Replacing side chains on a minibinder for an archaeal MIP18-like protein

The target was an archaeal MIP18 family-like domain-containing protein: MSMRQKRLQRRVLNVIRGWNDAHGTPLQNLIEGMEISDDATLTLHVCPSRPHCPCCLYDLQNLRENLLNTKGVERVQLEIVGIPDASRWTRTLNEE

The starting binder was an 82-residue minibinder: PEEELREFARYLRRKLREPNARKFARSMLRIFIRIYRAIEDERIAEIWERYFEVIAEVFKGYPEETRELMEEMERLMRERRQ

Predicted complex (target, then binder):
């Protein structure tokens, strides 16, 4: 991982640290993976604390927007994992 | 299921006490409807319709932000039942 990617990763983790899901769980605890590509695409693998609960939608959408505004991030993909129907959530949260 | 709906109501009310409550009401309902429109499994759609009943009750105080979206959701629910 390059020095640029390491700096970007640190910046992203600082943004995420300030966020909780709808049930008060730190979003940092729900992230199962983070990838930063050469083209500055940030991919987060997130397992919502409650499957099919719509309360996380707003908070995840806002996190995605804030990460898009983070210096050095060109694109943000939220990959929803670990729940039924994860592909629909993934598509919907990334369509903005 | 009843405990999850009560938790959802508490979440919605908490968010409405925070700054930007009007943006929250509009944005939450918009993404809720986007997912509902794409649901193919009727069992999942019924779960979302139960969550919508909570949204409708909690967001009563925000008609300017939510009226059009509430009407859209009600139309989609009627169409699915036919």
């Amino acid at each position: 991982m390059s020095m640029r990617q390491k700096r970007l990763q640190r910046r992203v983790l600082n943004v995420i640290r300030g966020w909780n899901d709808a049930h008060g769980t730190p979003l940092q605890n729900l992230i199962e993976g983070m990838e930063i590509s050469d083209d500055a695409t940030l991919t987060l693998h997130v397992c919502p604390s409650r499957p099919h609960c719509p309360c996380c939608l707003y908070d995840l959408q806002n996190l995605r927007e804030n990460l898009l505004n983070t210096k050095g991030v060109e694109r943000v993909q939220l990959e929803i994992v670990g729940i039924p129907d994860a592909s629909r959530w993934t598509r919907t949260l990334n369509e903005e | 299921p009843e405990e999850e709906l009560r938790e959802f109501a508490r979440y919605l009310r908490r968010k409405l006490r925070e700054p930007n409550a009007r943006k929250f009401a509009r944005s939450m309902l918009r993404i809720f409807i986007r997912i509902y429109r794409a649901i193919e499994d009727e069992r999942i759609a019924e779960i979302w319709e139960r969550y919508f009943e909570v949204i409708a009750e909690v967001f009563k105080g925000y008609p300017e932000e939510t009226r059009e979206l509430m009407e859209e959701m009600e139309r989609l629910m009627r169409e699915r039942r036919q």

The site centred on a target helix carrying Pro54, Cys55, Leu57 and Tyr58, followed by the polar Asp59, Gln61, Asn62 and Glu65. Another helical stretch supplied Arg88, Trp89 and Thr92, and loops added Ala22, His23, Arg50, His52, Asp85 and Glu95. All structures and outcomes here were computed, not measured in an assay. Each step made replacements in the working design, meaning the best binder so far, and was compared with it.

The first step was p.Glu7Gln, in the binder's first helix, where Glu7 formed a salt bridge with target Arg50. Predicted affinity showed no departure from the working design, so Glu7 stayed. The uncharged glutamine only grazed target His23 and Arg50, which suggested that the salt bridge contributed little.

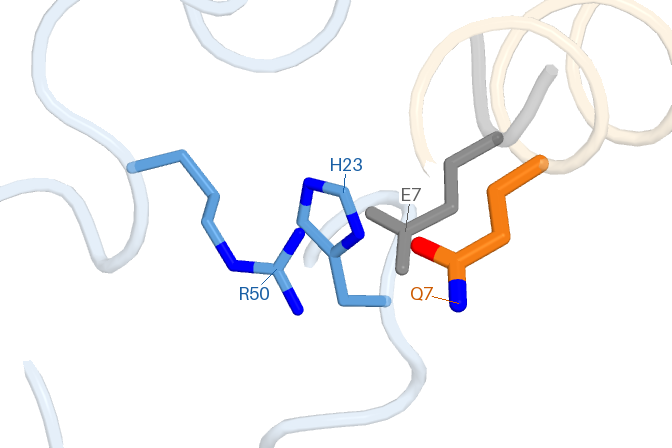
The p.Glu7Gln replacement beside target His23 and Arg50, with the old side chain gray, the new one orange and target residues blue. Dashes in these pictures mark polar contacts in a single prediction; the description keeps to bonds found in a majority of the models.

Next, p.Ala56Ile enlarged a third-helix residue that had no steady contact with the target. It was predicted to be binding-neutral and was not kept. Isoleucine made no lasting contact either, so the extra bulk presumably had nothing on the target to rest against.

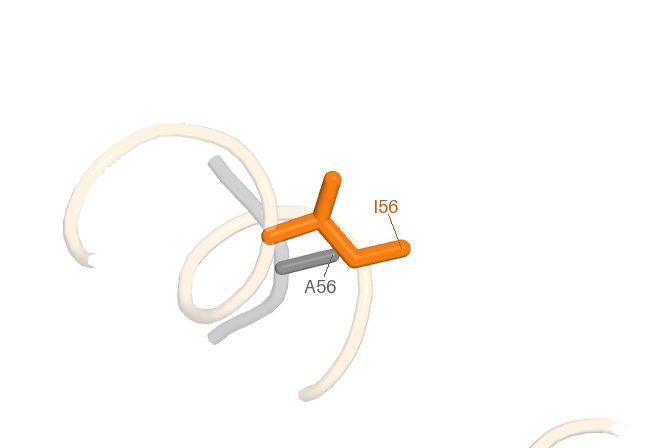
The p.Ala56Ile replacement, with no target residue near enough to draw.

The third step paired p.Phe32Lys with p.Ile44Val. Binder Phe32, in the second helix, lay against target Pro54, while Ile44, in the third, brushed target His52 and Asp85. As a result of the pair, predicted affinity fell, and both were dropped. The binder could no longer be placed confidently on the target. Putting a charge where an aromatic ring had covered proline was a plausible cause, though the shorter valine may have contributed.

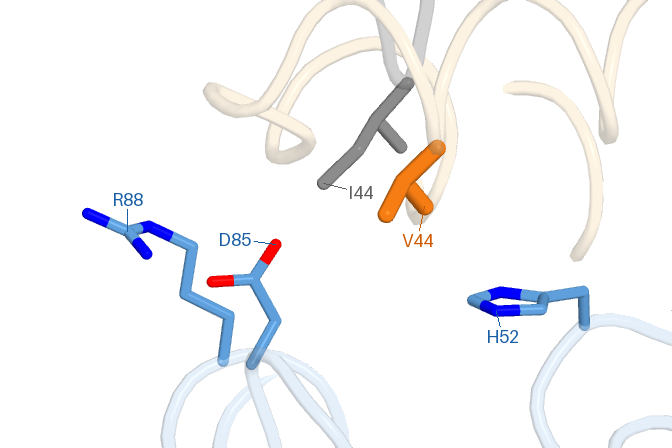
The p.Ile44Val replacement with target His52, Asp85 and Arg88.

Then came p.Arg14Lys and p.Tyr51Phe. In the binder's first helix, Arg14 just reached target Ala22, and in its third, Tyr51 rested on target Pro54. The variant was expected to bind about as well as the working design and was set aside. Lys14 had no steady partner, while Phe51 lay against target Cys53 and Pro54. The ring apparently did this job without its hydroxyl.

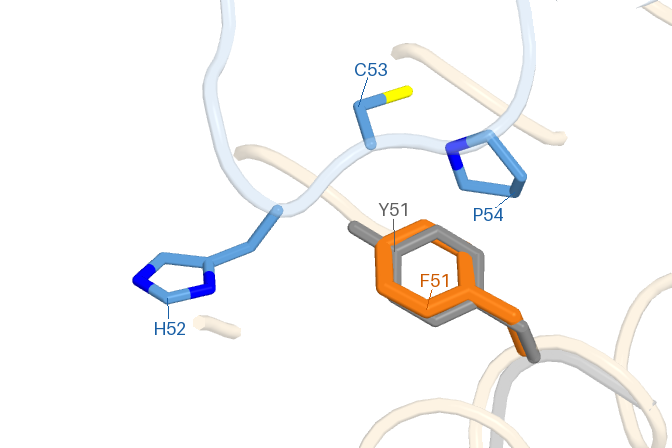
The p.Tyr51Phe replacement with target His52, Cys53 and Pro54.

The fifth step combined p.Met28Val, in the second helix, with p.Tyr51Leu. Both original side chains touched target Pro54. Applied to the working design, the pair disfavored predicted binding and was discarded. No reliable bound arrangement emerged. The smaller side chains may have left the proline poorly enclosed, but neither could be blamed alone.

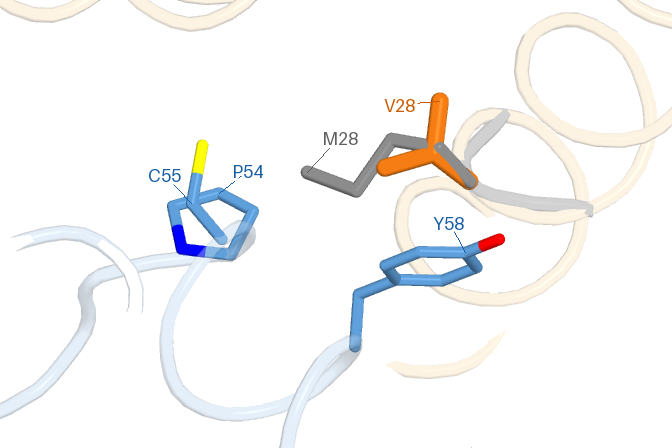
The p.Met28Val replacement with target Pro54, Cys55 and Tyr58.

The next pair was p.Lys15Arg and p.Ile31Glu. Binder Lys15, in the first helix, lay along target Tyr58 and formed a salt bridge with target Asp59. Binder Ile31, in the second, sat against target Leu57 and Thr92. I'd call this pair a predicted loser for binding, and it went no further. The binder's placement became uncertain. Arginine preserved the positive charge, so suspicion fell mainly on glutamate, which is costly to bury beside leucine, although this step could not separate them.

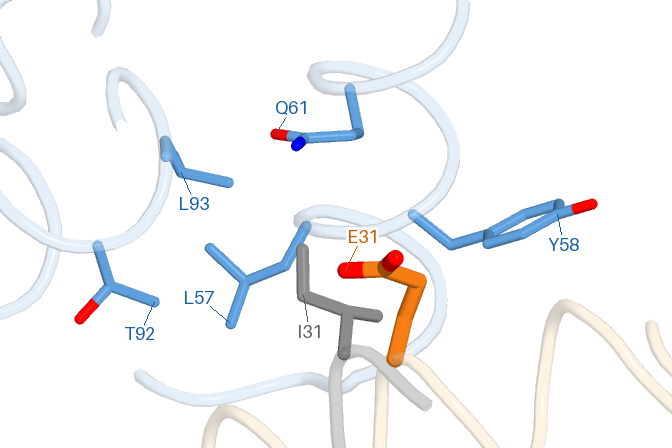
The p.Ile31Glu replacement with target Leu57, Tyr58, Gln61 and Thr92.

In the seventh step, p.Glu7Ser removed the partner of target Arg50, and p.Trp48Asn removed a large third-helix ring that covered target Pro54 and Leu57. Computed affinity stayed level with the working design, and neither was adopted. Ser7 hydrogen-bonded to target His23, and Asn48 only skimmed target His52. Elsewhere, binder Met28 gained contact with target Cys55, and binder Arg34 hydrogen-bonded to the backbone of target Thr92. These additions may have offset the missing ring.

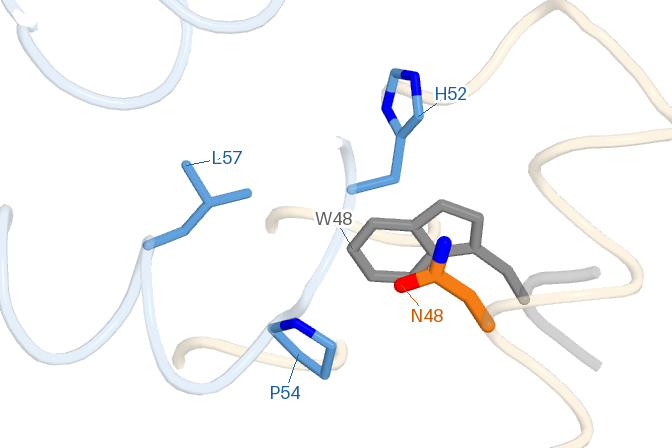
The p.Trp48Asn replacement with target His52, Pro54 and Leu57.

The eighth step joined p.Glu7Lys, reversing the charge opposite target Arg50, to p.Ile31Leu, reshaping the side chain on target Leu57 and Thr92. The combination was binding-neutral in the prediction and was not retained. Lys7 sat near the like-charged Arg50, and Leu31 settled against target Tyr58 and Gln61. Position 7 again seemed permissive, and position 31 appeared to accept another hydrophobic shape.

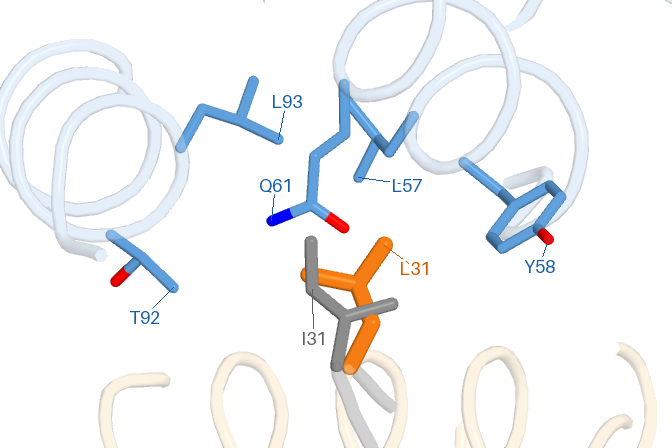
The p.Ile31Leu replacement with target Leu57, Tyr58, Gln61 and Thr92.

Next, p.Ile55Ala trimmed a third-helix residue with no stable target contact. Modelled affinity was neither gained nor lost, so isoleucine remained. Alanine also stayed clear of the target. The hydrogen bond from binder Arg34 to the backbone of target Thr92 appeared again, without evident net benefit.

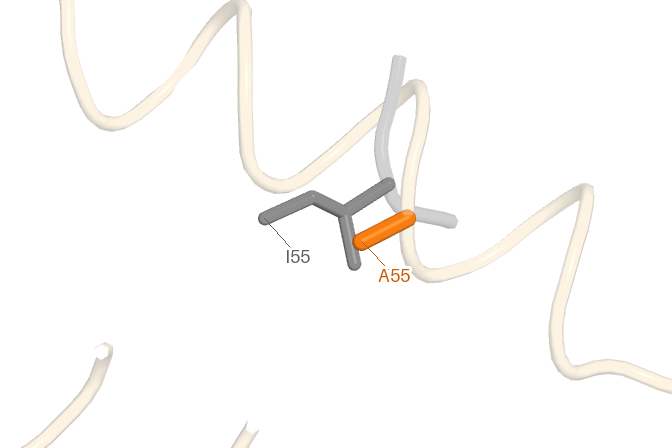
The p.Ile55Ala replacement, with no target residue within drawing range.

The tenth step, p.Ile31Asn, changed only the isoleucine lying against target Leu57 and Thr92. This variant was predicted to bind less avidly than the working design and was rejected. It had no dependable placement on the target. With leucine tolerated and both the glutamate and asparagine variants faring worse, the likely lesson was that this patch needed a nonpolar partner.

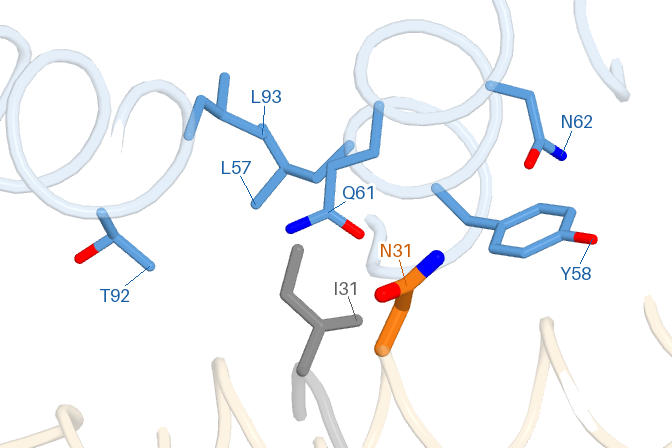
The p.Ile31Asn replacement with target Leu57, Tyr58, Gln61 and Thr92.

In the loop after the binder's second helix, p.Ile39Leu altered a residue that lightly touched target Arg88. Applied to the working design, it left predicted binding about the same and was not carried forward. Leucine made the same glancing contact, probably too slight for branching to matter.

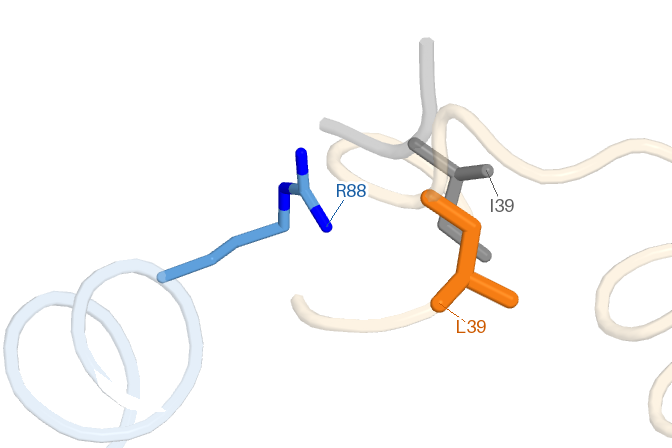
The p.Ile39Leu replacement with target Arg88.

The twelfth step made p.Tyr11Glu and p.Lys15Met in the first helix. Binder Tyr11 rested on target Ala22 and Cys55 and hydrogen-bonded to the target's Cys55 backbone and Asp59, while binder Lys15 engaged target Tyr58 and Asp59. I'd call the pair neutral for predicted binding, and the working design stood. Glu11 retained only the Ala22 contact, and Met15 scarcely reached Tyr58. The contacts did not explain why so much could go at so little cost.

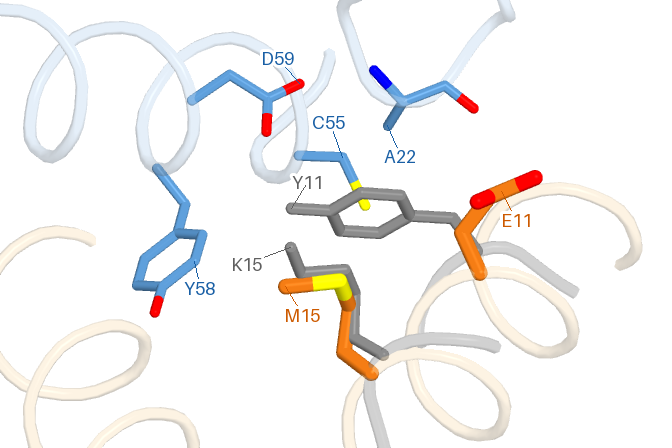
The p.Tyr11Glu and p.Lys15Met replacements with target Ala22, Cys55, Tyr58 and Asp59.

The thirteenth step paired p.Ser27Arg with p.Trp48Tyr. Binder Ser27, in the second helix, touched target Tyr58, and binder Trp48 covered target Pro54 and Leu57. Predicted affinity showed a large improvement, and both replacements entered the working design.

Arg27 hydrogen-bonded to target Asn62 and formed a salt bridge with target Glu65. Tyr48 lay against target His52 and hydrogen-bonded to target Trp89. Binder Ile35 gained packing against target Arg88, as did binder Ile39 and Ile44 against target Asp85, while binder Tyr11 lost its hydrogen bond to target Asp59. Arginine probably reached polar partners too distant for serine, and the slimmer tyrosine may have let its neighbors settle closer. Neither was tried alone, so the credit belonged to the pair.

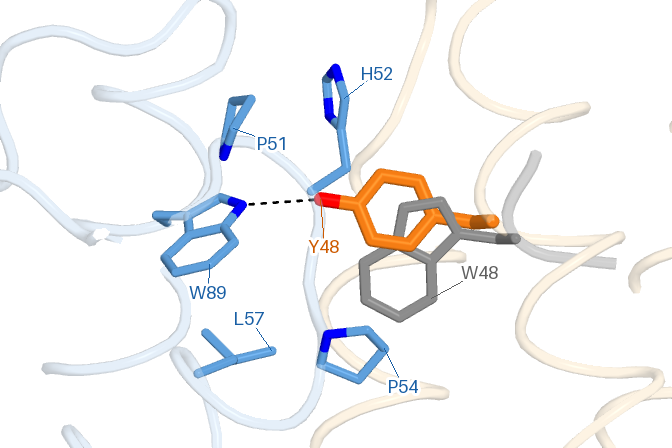
The p.Trp48Tyr replacement with target His52, Pro54, Leu57 and Trp89.

Next came p.Ile35Met, at a second-helix position that now touched target Leu57, Arg88, Trp89 and Thr92. It was a predicted gain for binding and joined the working design. Methionine kept the same partners. Binder Arg34 gained contact with target Glu95, while binder Ala38 and Ile39 lost their packing against target Arg88 and Asp85, respectively. Those exchanges did not clearly explain the gain, but a flexible, unbranched side chain may have fitted the same space better.

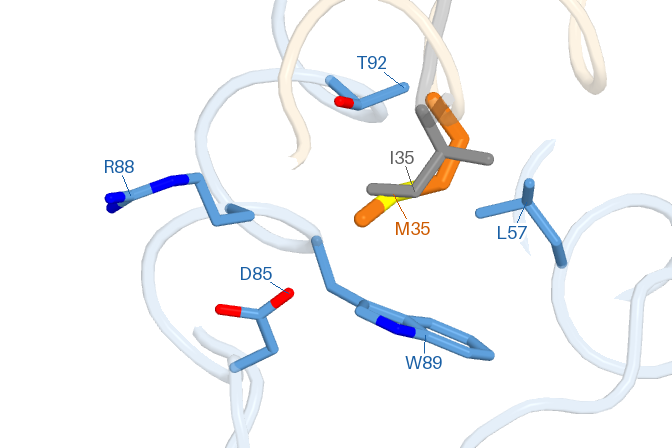
The p.Ile35Met replacement with target Leu57, Arg88, Trp89 and Thr92.

The fifteenth step, p.Arg17Ala, removed a first-helix charge with no regular partner on the target. Computed affinity neither rose nor fell appreciably, and arginine stayed. Alanine also found no partner, consistent with a position outside the interface.

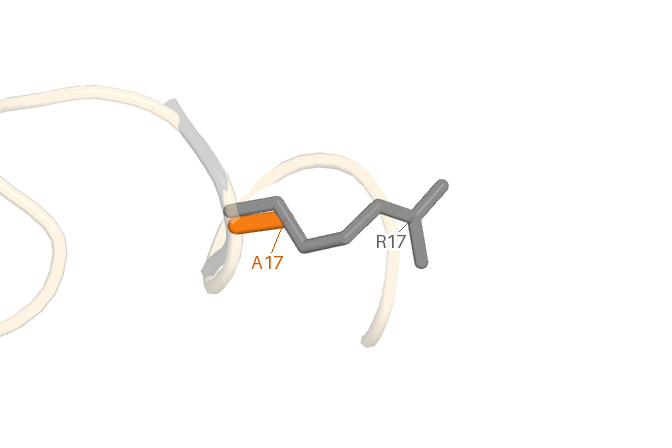
The p.Arg17Ala replacement, with no target residue close enough to show.

Then p.Glu53Arg reversed a third-helix charge that likewise lacked a steady target contact. The variant was expected to bind about as well as the working design and was not kept. The longer arginine still engaged nothing on the target, so its charge was probably too remote to matter.

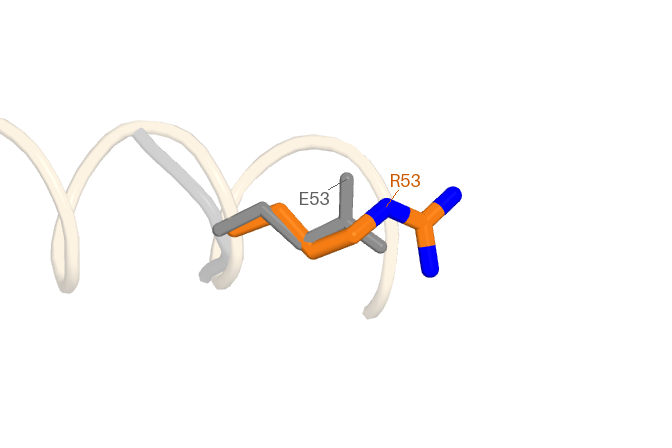
The p.Glu53Arg replacement, with no target residue near enough to appear.

The seventeenth step was p.Ile47Trp, at a third-helix residue resting on target His52. Applied to the working design, it disfavored predicted binding and was dropped. Tryptophan only grazed His52, and binder Ile44 lost its packing against target Asp85. The ring was probably too bulky to sit there without displacing its neighbors.

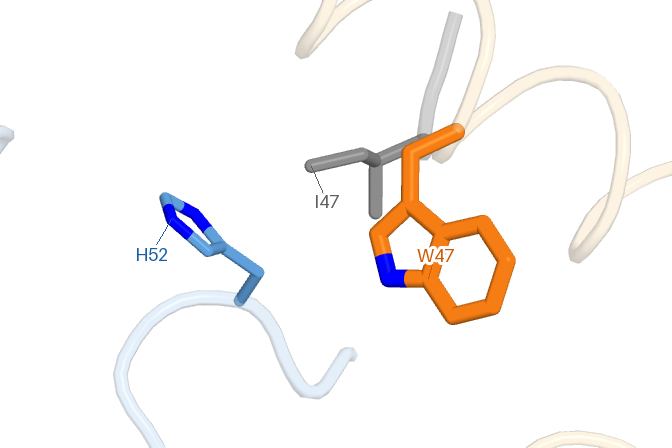
The p.Ile47Trp replacement with target His52.

The best design carried p.Ser27Arg, p.Ile35Met and p.Trp48Tyr, and was predicted to bind far better than the start, with a confidently modelled interface: PEEELREFARYLRRKLREPNARKFARRMLRIFIRMYRAIEDERIAEIYERYFEVIAEVFKGYPEETRELMEEMERLMRERRQ

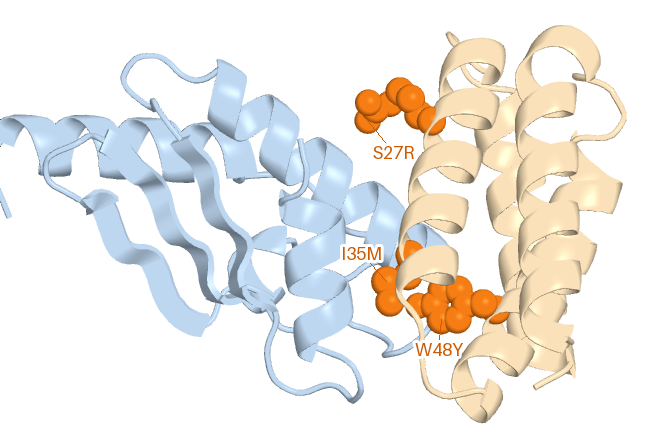
The whole final complex, with the target pale blue, the binder pale orange and side chains that differ from the start as orange spheres.

For this target, the predictions favored a hydrophobic center. Binder Phe8, Met28, Phe32 and Tyr51 surrounded target Pro54, with phenylalanine also tolerated at position 51. Binder position 31 suited isoleucine or leucine near target Leu57 and Tyr58, and position 35 did better with methionine against target Leu57, Arg88, Trp89 and Thr92. Binder Ile44, Ile47 and Tyr48 covered target His52.

Around that center, they favored binder Arg27 reaching target Asn62 and Glu65, in combination with binder Tyr48. The final model also had salt bridges from binder Arg34 to target Glu95 and from binder Glu40 to target Arg88, though neither was probed by replacement. Changes at binder positions 7, 11 and 15 could be tolerated, and those away from the interface made little difference. The predictions argued against a polar residue at binder position 31, tryptophan at 47, and the paired replacements that brought a charge or smaller side chains to the cluster around target Pro54.